# An antibody Fv against a SpoVT-AbrB domain protein

The starting design is an antibody Fv that straddles a protruding loop of a SpoVT-AbrB domain-containing protein from Bacillaceae. All structures and effects on binding described here are computed, and none has been tested experimentally.

Target: MSQTKELRRIRKSGHLTIPKSIREQLDISDGDVLMIMEQPLGLVMKPINEEHIFNESIVSNNGKVNIPIEIRRNLNINEETHFSVRLDMEKSAVVLEILEEEIG

Starting design: VH: EVQLVESGGGLVQPGGSLRLSCAASGFTFSDYIMNWVRQAPGKGLEWVSWIRGRINLNGYADSVKGRFTISRDNAKNSLSLQMNSLRDEDTAVYYCARAAKIENHFTIDVWGQGTTVTVSS VL: DIQMTQSPSSVSASVGDRVTITCRASQGISNDLAWYQQKPGKAPKFLIYAASRLASGVPSRFSGSGSGTDFTLTISSLQPEDFATYYCLQSWHKPFTFGGGTKVEIK

The predicted pose of the binder on its target:
């Protein structure tokens, strides 16, 4: 079981592409709804499997997902933000961590 | 040895201000998310605020937003909490706390001994 | 916010007893659950992360289990140094929240 960790940038539209290898291992298809949990390191995206209070985003065209504007504001996410995107099989989730960038 | 040492607690009147400090040693300070966690007398633990190591990003509990400001100085290995407009319910021991990612799980792994803030008329 | 409910709020026990403490989350939190031990006048001490994994230096009489919403901390044979208050913490979704605590007292 290989660990997949890829670099991604958010588009100006607020969308980010989940890597295909991760989508295949989690059985995520276009049209699926992901719930989104906000964490200090970034966010976690997980297919809906229960009633929840979290934000949602629909997987579109080739695995693109929108990061809701509220979350982008909270985490200061903009077009210069880089993410480490990885699969977490234990959580059955996609984990997006905001990479540390040089300050100033 | 990893150490976190808080200071700056004291007695203050409602509406007053205090600034807490935390001196960190024994680790690369800028690599870690730092937190403040508080505990009111006879009560449980309440997370207050966090701040990332190298990027300008932080968060607050709703109960303190707009009144408290977390900051850090990586050159001095120092974490701070500026507390303004203090209320009786802010009375607590305030802990400086380090968070780590351990086997892809984020959690608090190191605590200071705390500094006591008492807000009383 | 995700609410964490601990039970019981306190338990009286003797040295050698098996003690079980529960923590229930108001939402599924996967295994993003940690346990802490706190003695009077002291800072909390890190015990368990990822619901079941022991922190470095924690005695093997401590164990954790659970996933989703229901979690358990077990002390298989209580020792004198284990009389303390225990807290769970969820780190799945902000704000991170602690349980209300369970005090383990000498009988």
């Amino acid at each position: 079981m290989s660990q997949t960790k890829e670099l991604r940038r958010i588009r100006k539209s607020g969308h980010l592409t989940i890597p295909k290898s991760i989508r295949e291992q989690l059985d995520i298809s276009d049209g699926d709804v992901l719930m989104i949990m906000e964490q200090p390191l970034g966010l976690v995206m997980k297919p809906i499997n229960e009633e929840h209070i979290f934000n949602e985003s629909i997987v579109s065209n080739n695995g693109k997902v929108n990061i809701p504007i509220e979350i982008r504001r909270n985490l200061n996410i903009n077009e210069e933000t880089h993410f480490s995107v990885r699969l977490d099989m234990e959580k059955s989730a996609v984990v997006l961590e905001i990479l540390e960038e040089e300050i100033g | 040895e990893v150490q976190l040492v808080e200071s700056g607690g004291g007695l203050v009147q409602p509406g007053g201000s205090l600034r807490l400090s935390c001196a960190a040693s024994g680790f690369t300070f800028s690599d870690y998310i730092m937190n403040w966690v508080r505990q009111a007398p006879g009560k449980g633990l309440e997370w207050v605020s966090w701040i990332r190591g190298r990027i300008n990003l932080n968060g607050y509990a709703d109960s303190v937003k707009g009144r408290f400001t977390i900051s850090r100085d990586n050159a001095k290995n120092s974490l701070s909490l500026q507390m303004n407009s203090l209320r009786d319910e802010d009375t607590a021991v305030y802990y400086c706390a380090r968070a780590a990612k351990i086997e892809n799980h984020f959690t608090i792994d190191v605590w200071g001994q705390g500094t006591t803030v008492t807000v009383s008329s | 916010d995700i609410q964490m409910t601990q039970s019981p709020s306190s338990v009286s026990a003797s040295v050698g007893d098996r003690v079980t403490i529960t923590c229930r989350a108001s939402q599924g939190i996967s295994n993003d659950l940690a346990w802490y031990q706190q003695k009077p006048g002291k800072a909390p001490k890190f015990l368990i992360y990822a619901a079941s994994r022991l922190a470095s230096g924690v005695p093997s009489r401590f164990s954790g289990s659970g996933s989703g919403t229901d979690f358990t901390l077990t002390i298989s044979s209580l020792q004198p140094e284990d009389f303390a208050t225990y807290y769970c913490l969820q780190s799945w979704h902000k704000p991170f929240t602690f349980g209300g605590g369970t005090k383990v007292e000498i009988k």

Numbering runs sequentially along each chain. Both antibody chains close around the target loop bearing Pro40 and Leu41. CDR-H2 extends to target Leu75 and Glu100, CDR-H3 faces Arg86, Glu90 and Lys91, and the light chain covers Met37, Glu38 and Phe54.

## CDR-H2 and the surrounding rim

Round 1 combines heavy-chain R54Y and N104R with light-chain D32Y. Arg54 lies against target Glu100, Asn104 touches target Arg86, and Asp32 forms a salt bridge with target Lys91. Once these mutations are made, the Fv is predicted to grip far more loosely than the starting baseline. It cannot be placed reliably, though removing favorable charges and setting arginine beside arginine could both hurt.

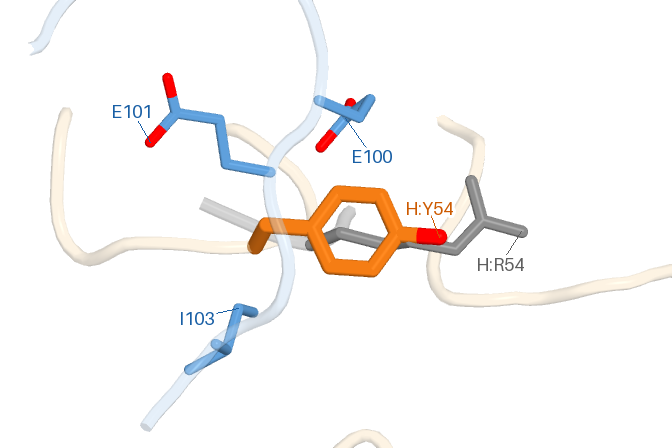
Heavy-chain R54Y is overlaid on the earlier pose near target Glu100, with the old side chain gray, the new one orange and target residues blue. Throughout, dashed lines are the polar contacts of just the one model drawn; the text goes by what most predictions agree on, which may be fewer bonds.

Round 2 brings heavy-chain G53S and light-chain Q27N and G28V. The glycines only graze the target, while Gln27 rests on target His52, Ile53 and Phe54 and hydrogen-bonds to the Ile53 backbone. As a result of these changes, much predicted affinity is lost. No dependable pose emerges; perhaps asparagine falls short, or the glycine sites cannot accommodate side chains.

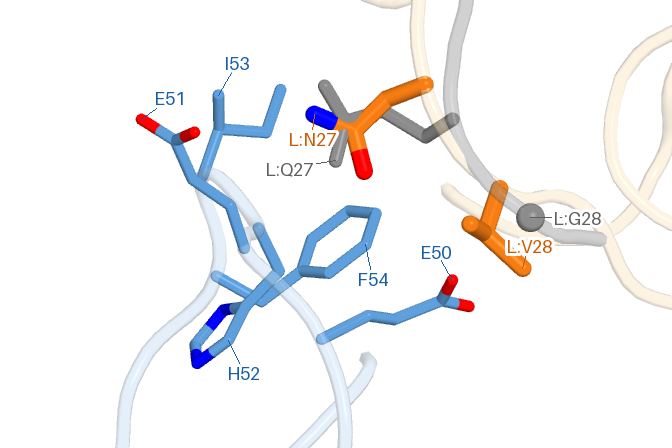
Light-chain Q27N and G28V appear beside target Glu50 through Phe54.

Round 3 makes heavy-chain W50V, replacing a tryptophan that leans on target Pro40. This variant is predicted to be much the weaker binder. Its placement is uncertain, but valine is probably too small to replace the broad ring against the proline.

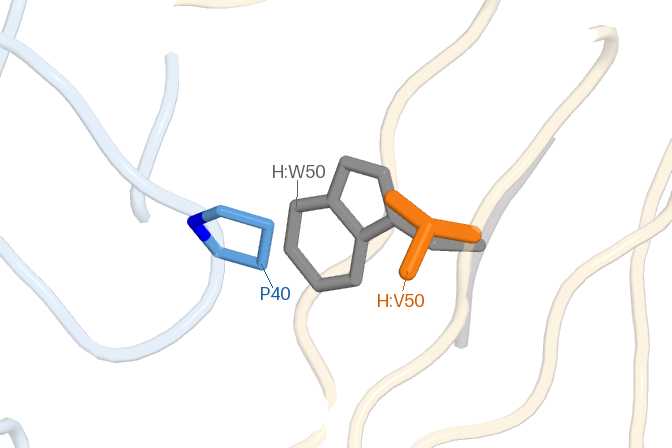
Heavy-chain W50V is superimposed on the earlier pose beside target Pro40.

Round 4 pairs heavy-chain L57I and H105Y. Leu57 touches target Leu75 and Asn76, and His105 hydrogen-bonds to target Glu90 and Lys91. The variant's modeled binding far outperforms the baseline, and both mutations are kept. Ile57 now meets target Leu75 and Ile98, Tyr105 bonds to Glu90, and light-chain Lys94 loses its salt bridge to target Glu38. A better hydrophobic fit may contribute, but the two mutations cannot be separated.

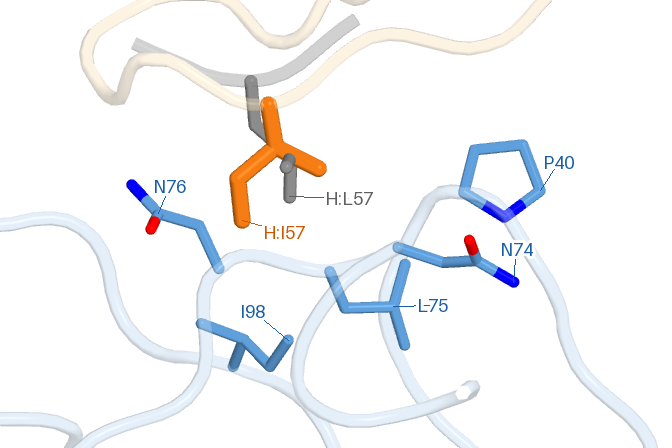
Heavy-chain L57I is shown with target Leu75, Asn76 and Ile98.

## Around the target's central loop

Round 5 tries light-chain K94I. The lysine lies against target Glu38, and their backbones share a hydrogen bond. In this variant, predicted binding is stronger than in the baseline, so Ile94 is carried forward. It keeps the backbone bond and extends its packing to target Gln39 and Pro40, suggesting that a branched hydrophobe serves better here than an unpaired charge.

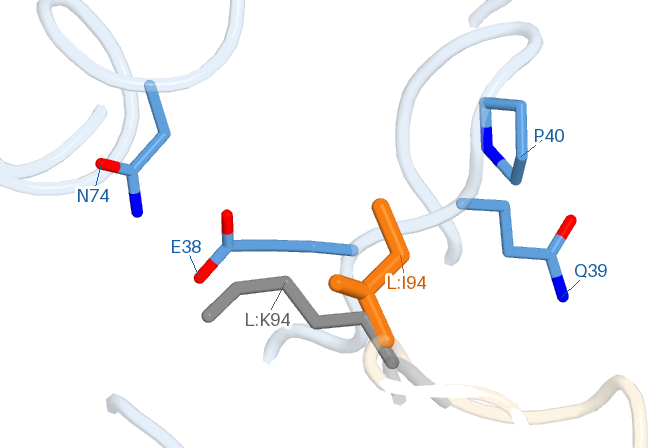
Light-chain K94I lies alongside target Glu38, Gln39 and Pro40.

Round 6 combines heavy-chain K101N with light-chain N31Y and H93K. Lys101 pairs with target Glu97, and Asn31 bonds to target Lys91. His93 sits against target Met37, Glu38 and Phe54, bonding to the Glu38 backbone. With these mutations, the Fv is expected to hold more loosely than the baseline. All those polar links disappear, as does position 93's contact with Phe54, so the cost may be shared.

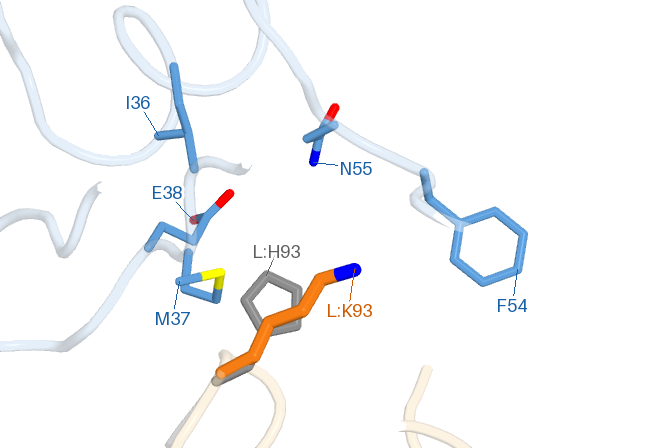
Light-chain H93K is drawn with target Met37, Glu38 and Phe54.

Round 7 makes heavy-chain N58L, N104D and F106L. Asn58 brushes target Asn74, Asn104 touches target Arg86, and Phe106 rests on target Pro40. Predicted affinity is gained, and all three join the baseline. Asp104 forms a salt bridge with Arg86, Leu106 contacts both Pro40 and Leu41, and Leu58 stays peripheral. Either charge pairing or the repacking could account for the gain.

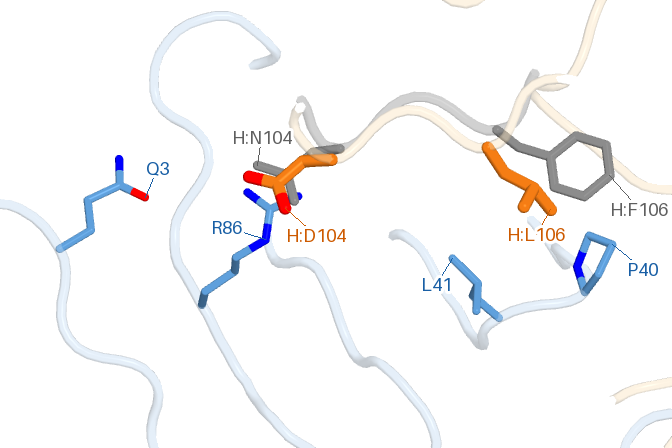
Heavy-chain F106L and N104D appear with target Pro40, Leu41 and Arg86.

Round 8 introduces heavy-chain R52D and D104N. Arg52 bonds to the backbone of target Pro40, Leu41 and Ile98 and pairs with Glu100; Asp104 pairs with target Arg86. The variant is computed to be by far the weaker binder. Asp52 loses those bonds and puts negative charge beside Glu100, and the Arg86 salt bridge goes too. Since Asn104 was tolerated earlier, losing the arginine is probably the larger problem.

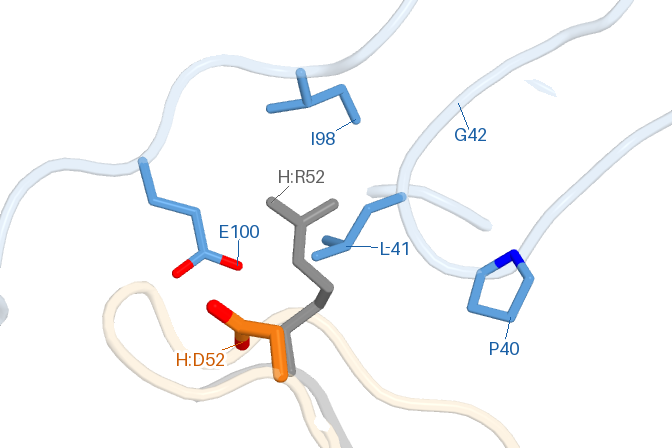
Heavy-chain R52D is shown among target Pro40, Leu41, Ile98 and Glu100.

Round 9 joins heavy-chain D104E, at the Arg86 salt bridge, to light-chain H93F and F96L. His93 bonds to the target Glu38 backbone, and Phe96 presses on target Pro40. Predicted binding falls far below the baseline. Glu104 pairs with target Arg86 and Lys5 but approaches Glu97, Phe93 lacks the hydrogen bond, and Leu96 scarcely reaches Pro40. A slacker hold on the central loop is a plausible cause.

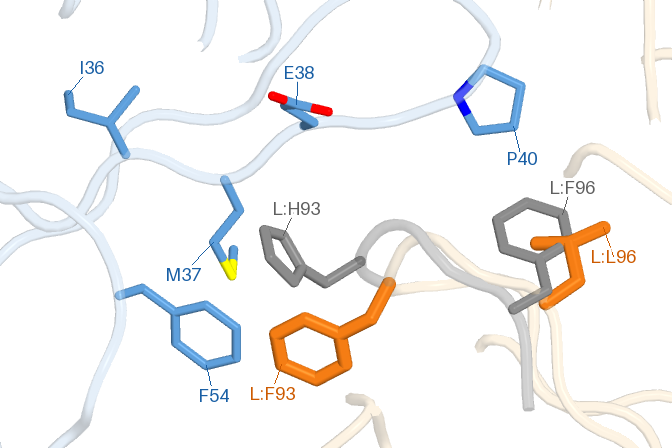
Light-chain H93F and F96L are seen with target Met37, Glu38, Pro40 and Phe54.

## The charged patch at target Arg86 and Lys91

Round 10 makes heavy-chain Y105D, where the baseline tyrosine now lies against target Lys91. The modeled association is far weaker than in the baseline. The pose shifts, and Asp105 finds no lasting partner. This site seems to prefer a ring to a short acid, which target Glu90 might also repel.

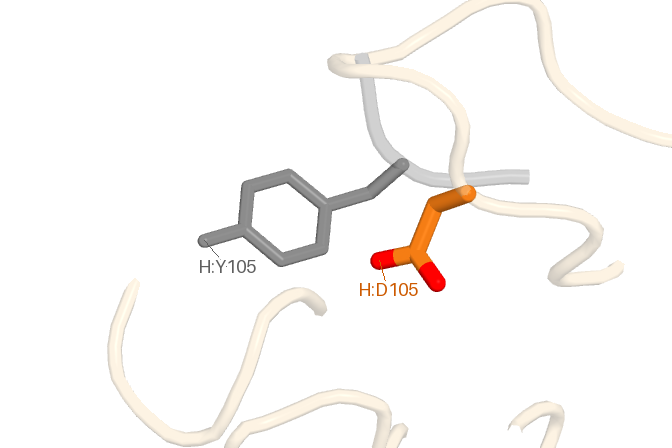
Heavy-chain Y105D is shown with the old binder overlaid on the new pose and no target residue near enough to draw.

Round 11 combines heavy-chain N56Q with light-chain D32E and S91T. The Asn56 backbone bonds to target Asn76, Asp32 pairs with target Lys91, and Ser91 skims target Gln39. The resulting Fv is predicted to grip about as tightly as the baseline, which stays. The first two interactions persist and the Thr91 backbone bonds to Gln39. Possibly offsetting that, heavy-chain Asp104 loses its salt bridge and light-chain Asn31 its bond to Lys91.

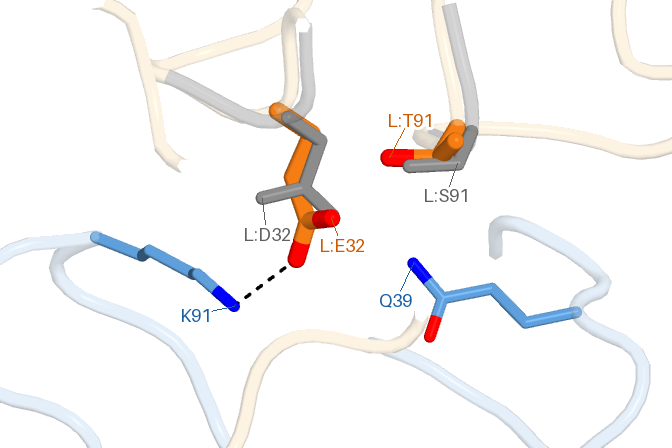
Light-chain D32E and S91T appear beside target Gln39 and Lys91.

Round 12 pairs heavy-chain I57N and D104E. Ile57 nestles against target Leu75 and Ile98, and Asp104 engages target Arg86. Predicted affinity is essentially neither gained nor lost, and the baseline stands. Asn57 trades packing for a hydrogen bond to the Leu75 backbone, which may compensate, while Glu104 keeps the salt bridge despite nearby target Glu97.

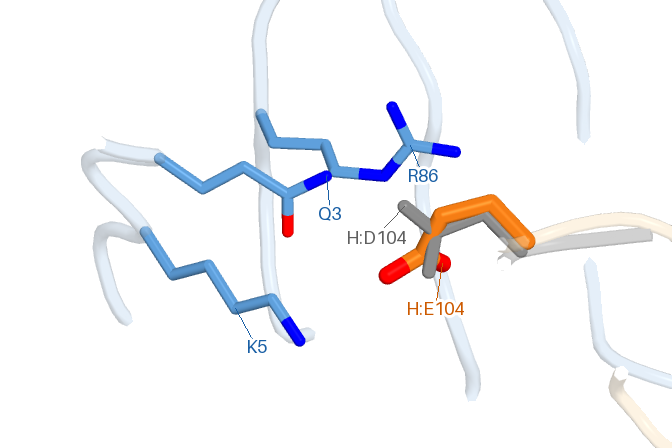
Heavy-chain D104E is drawn with target Gln3, Lys5 and Arg86.

## The light-chain face

Round 13 makes heavy-chain I33L with light-chain H93F and I94T. Ile33 contacts target Pro40 and Leu41, His93 bonds to target Glu38, and Ile94 runs along Glu38 to Pro40. The variant is predicted to be the weaker binder. Leu33 hardly meets the loop, Phe93 drops the hydrogen bond, and Thr94 bonds to the Glu38 backbone without isoleucine's packing. Any of these could contribute.

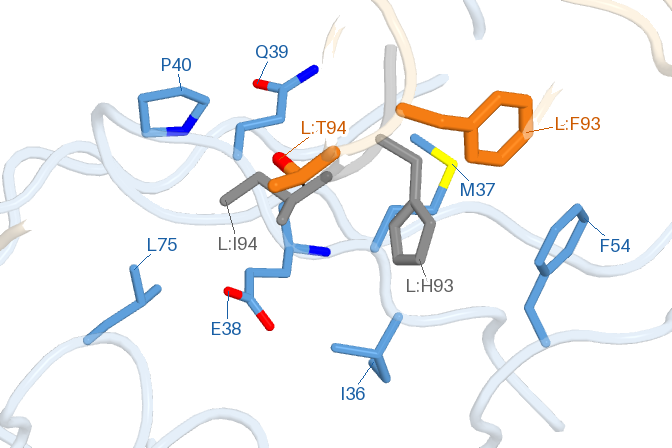
Light-chain H93F and I94T are shown with target Met37 through Pro40 and Phe54.

Round 14 takes just heavy-chain D104E and light-chain H93F, changing the partners of target Arg86 and Glu38. Its modeled binding underperforms the baseline. Glu104 still pairs with Arg86, whereas Phe93 retains only target Met37. Because glutamate was tolerated in round 12, suspicion falls on the phenylalanine.

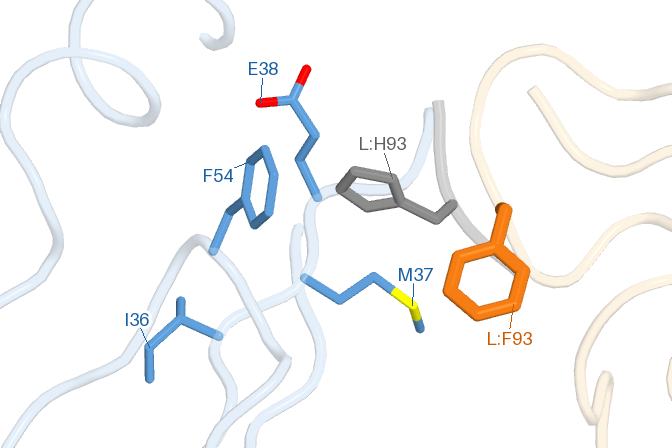
Light-chain H93F appears near target Ile36, Met37, Glu38 and Phe54.

Round 15 introduces light-chain W92P and I94A. Trp92 spans target Met37, Val44, Lys46 and Lys91, with a backbone bond to Gln39; Ile94 lines the central loop. Predicted binding is far weaker than in the baseline. Pro92 touches only Gln39, and Ala94 only Glu38. Both probably bury too little surface, and proline also lacks a backbone NH to donate.

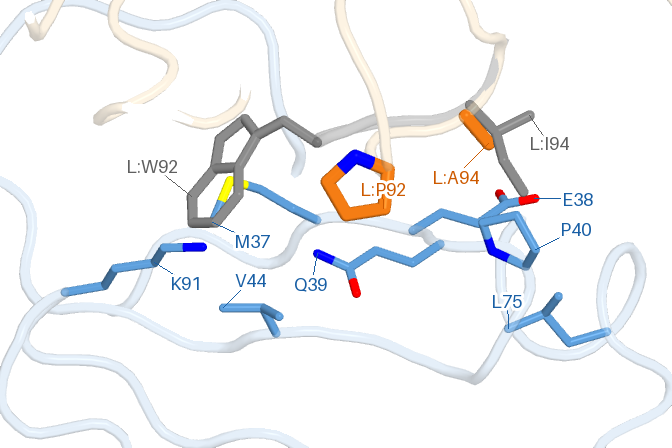
Light-chain W92P and I94A are drawn with target Met37 through Pro40, Val44 and Lys91.

Round 16 tests light-chain H93F alone, replacing the ring that bonds to the target Glu38 backbone. Once it is made, the Fv is expected to grip more loosely than the baseline. Phe93 still touches target Met37 and Phe54, but the hydrogen bond is gone, and light-chain Ile2 and Gln27 lose their packing against Phe54. Aromatic bulk apparently cannot substitute for histidine's compact, polar ring.

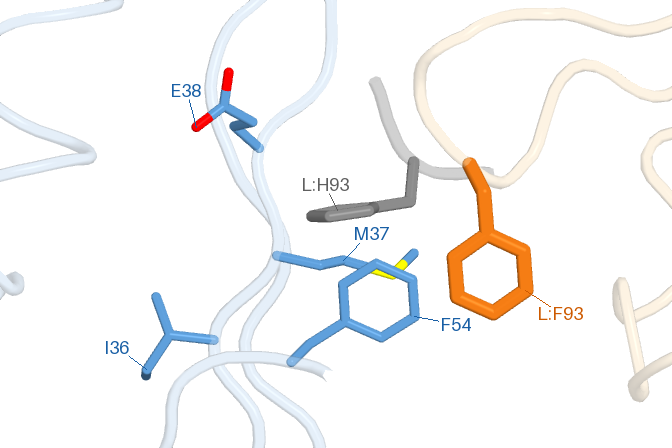
Light-chain H93F is seen against target Met37, Glu38 and Phe54.

Round 17 combines heavy-chain D104L and light-chain S30F. Asp104 pairs with target Arg86, and Ser30 hydrogen-bonds to target Lys91. As a result of these mutations, predicted affinity is lost. Leu104 rests on Arg86 and Phe30 on target Lys46 and Lys91, but hydrophobic contact seems a poor exchange for polar bonds to these basic residues.

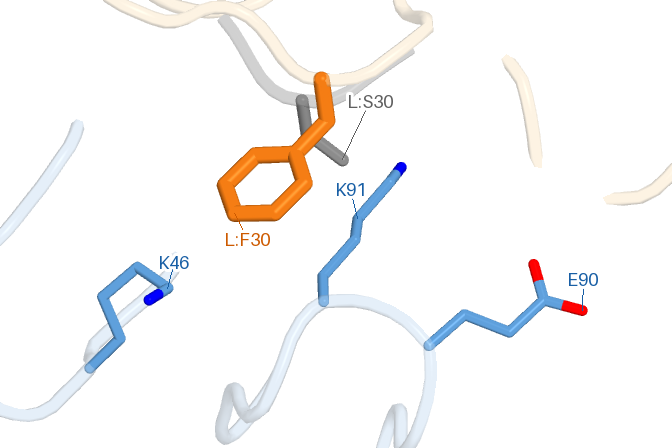
Light-chain S30F is shown beside target Lys46, Glu90 and Lys91.

## The whole interface

The best design is that of round 7, predicted to bind far more strongly than the start, with a confidently modeled interface. It carries heavy-chain L57I, N58L, N104D, H105Y and F106L, and light-chain K94I.

Final design: VH: EVQLVESGGGLVQPGGSLRLSCAASGFTFSDYIMNWVRQAPGKGLEWVSWIRGRINILGYADSVKGRFTISRDNAKNSLSLQMNSLRDEDTAVYYCARAAKIEDYLTIDVWGQGTTVTVSS VL: DIQMTQSPSSVSASVGDRVTITCRASQGISNDLAWYQQKPGKAPKFLIYAASRLASGVPSRFSGSGSGTDFTLTISSLQPEDFATYYCLQSWHIPFTFGGGTKVEIK

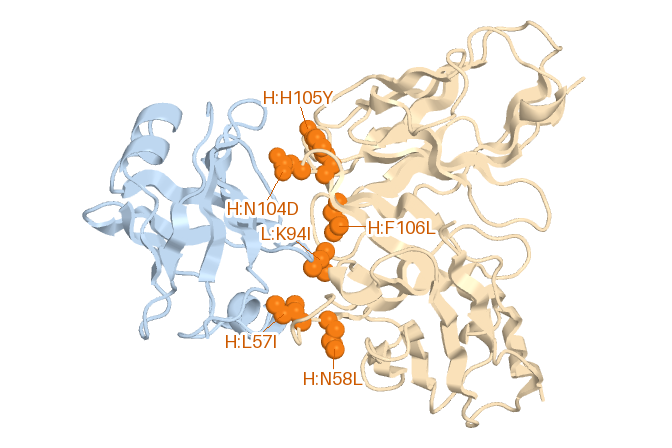
The final complex shows the target in pale blue and the binder in pale orange, with side chains that differ from the start as orange spheres.

The predictions favor a hydrophobic collar around target Pro40 and Leu41, built from heavy-chain Ile33, Trp50 and Leu106 and light-chain Ile94 and Phe96, with light-chain Trp92 covering the adjoining strands. They also favor hydrogen bonds to exposed target backbone from heavy-chain Arg52 and light-chain Gln27 and His93. Of these residues, Trp50, Ile94 and His93 are supported by single mutations, and the rest only by combinations.

Near target Arg86 and Lys91, the models prefer tyrosine at heavy-chain 105 and polar or acidic neighbors, including an acid at heavy-chain 104, although its salt bridge is not indispensable. Heavy-chain 57 appears to accept either packing or hydrogen bonding. The predictions argue against shrinking the tryptophans, replacing hydrogen-bonding side chains with purely hydrophobic ones, and placing an acid beside target Glu100 or at heavy-chain 105.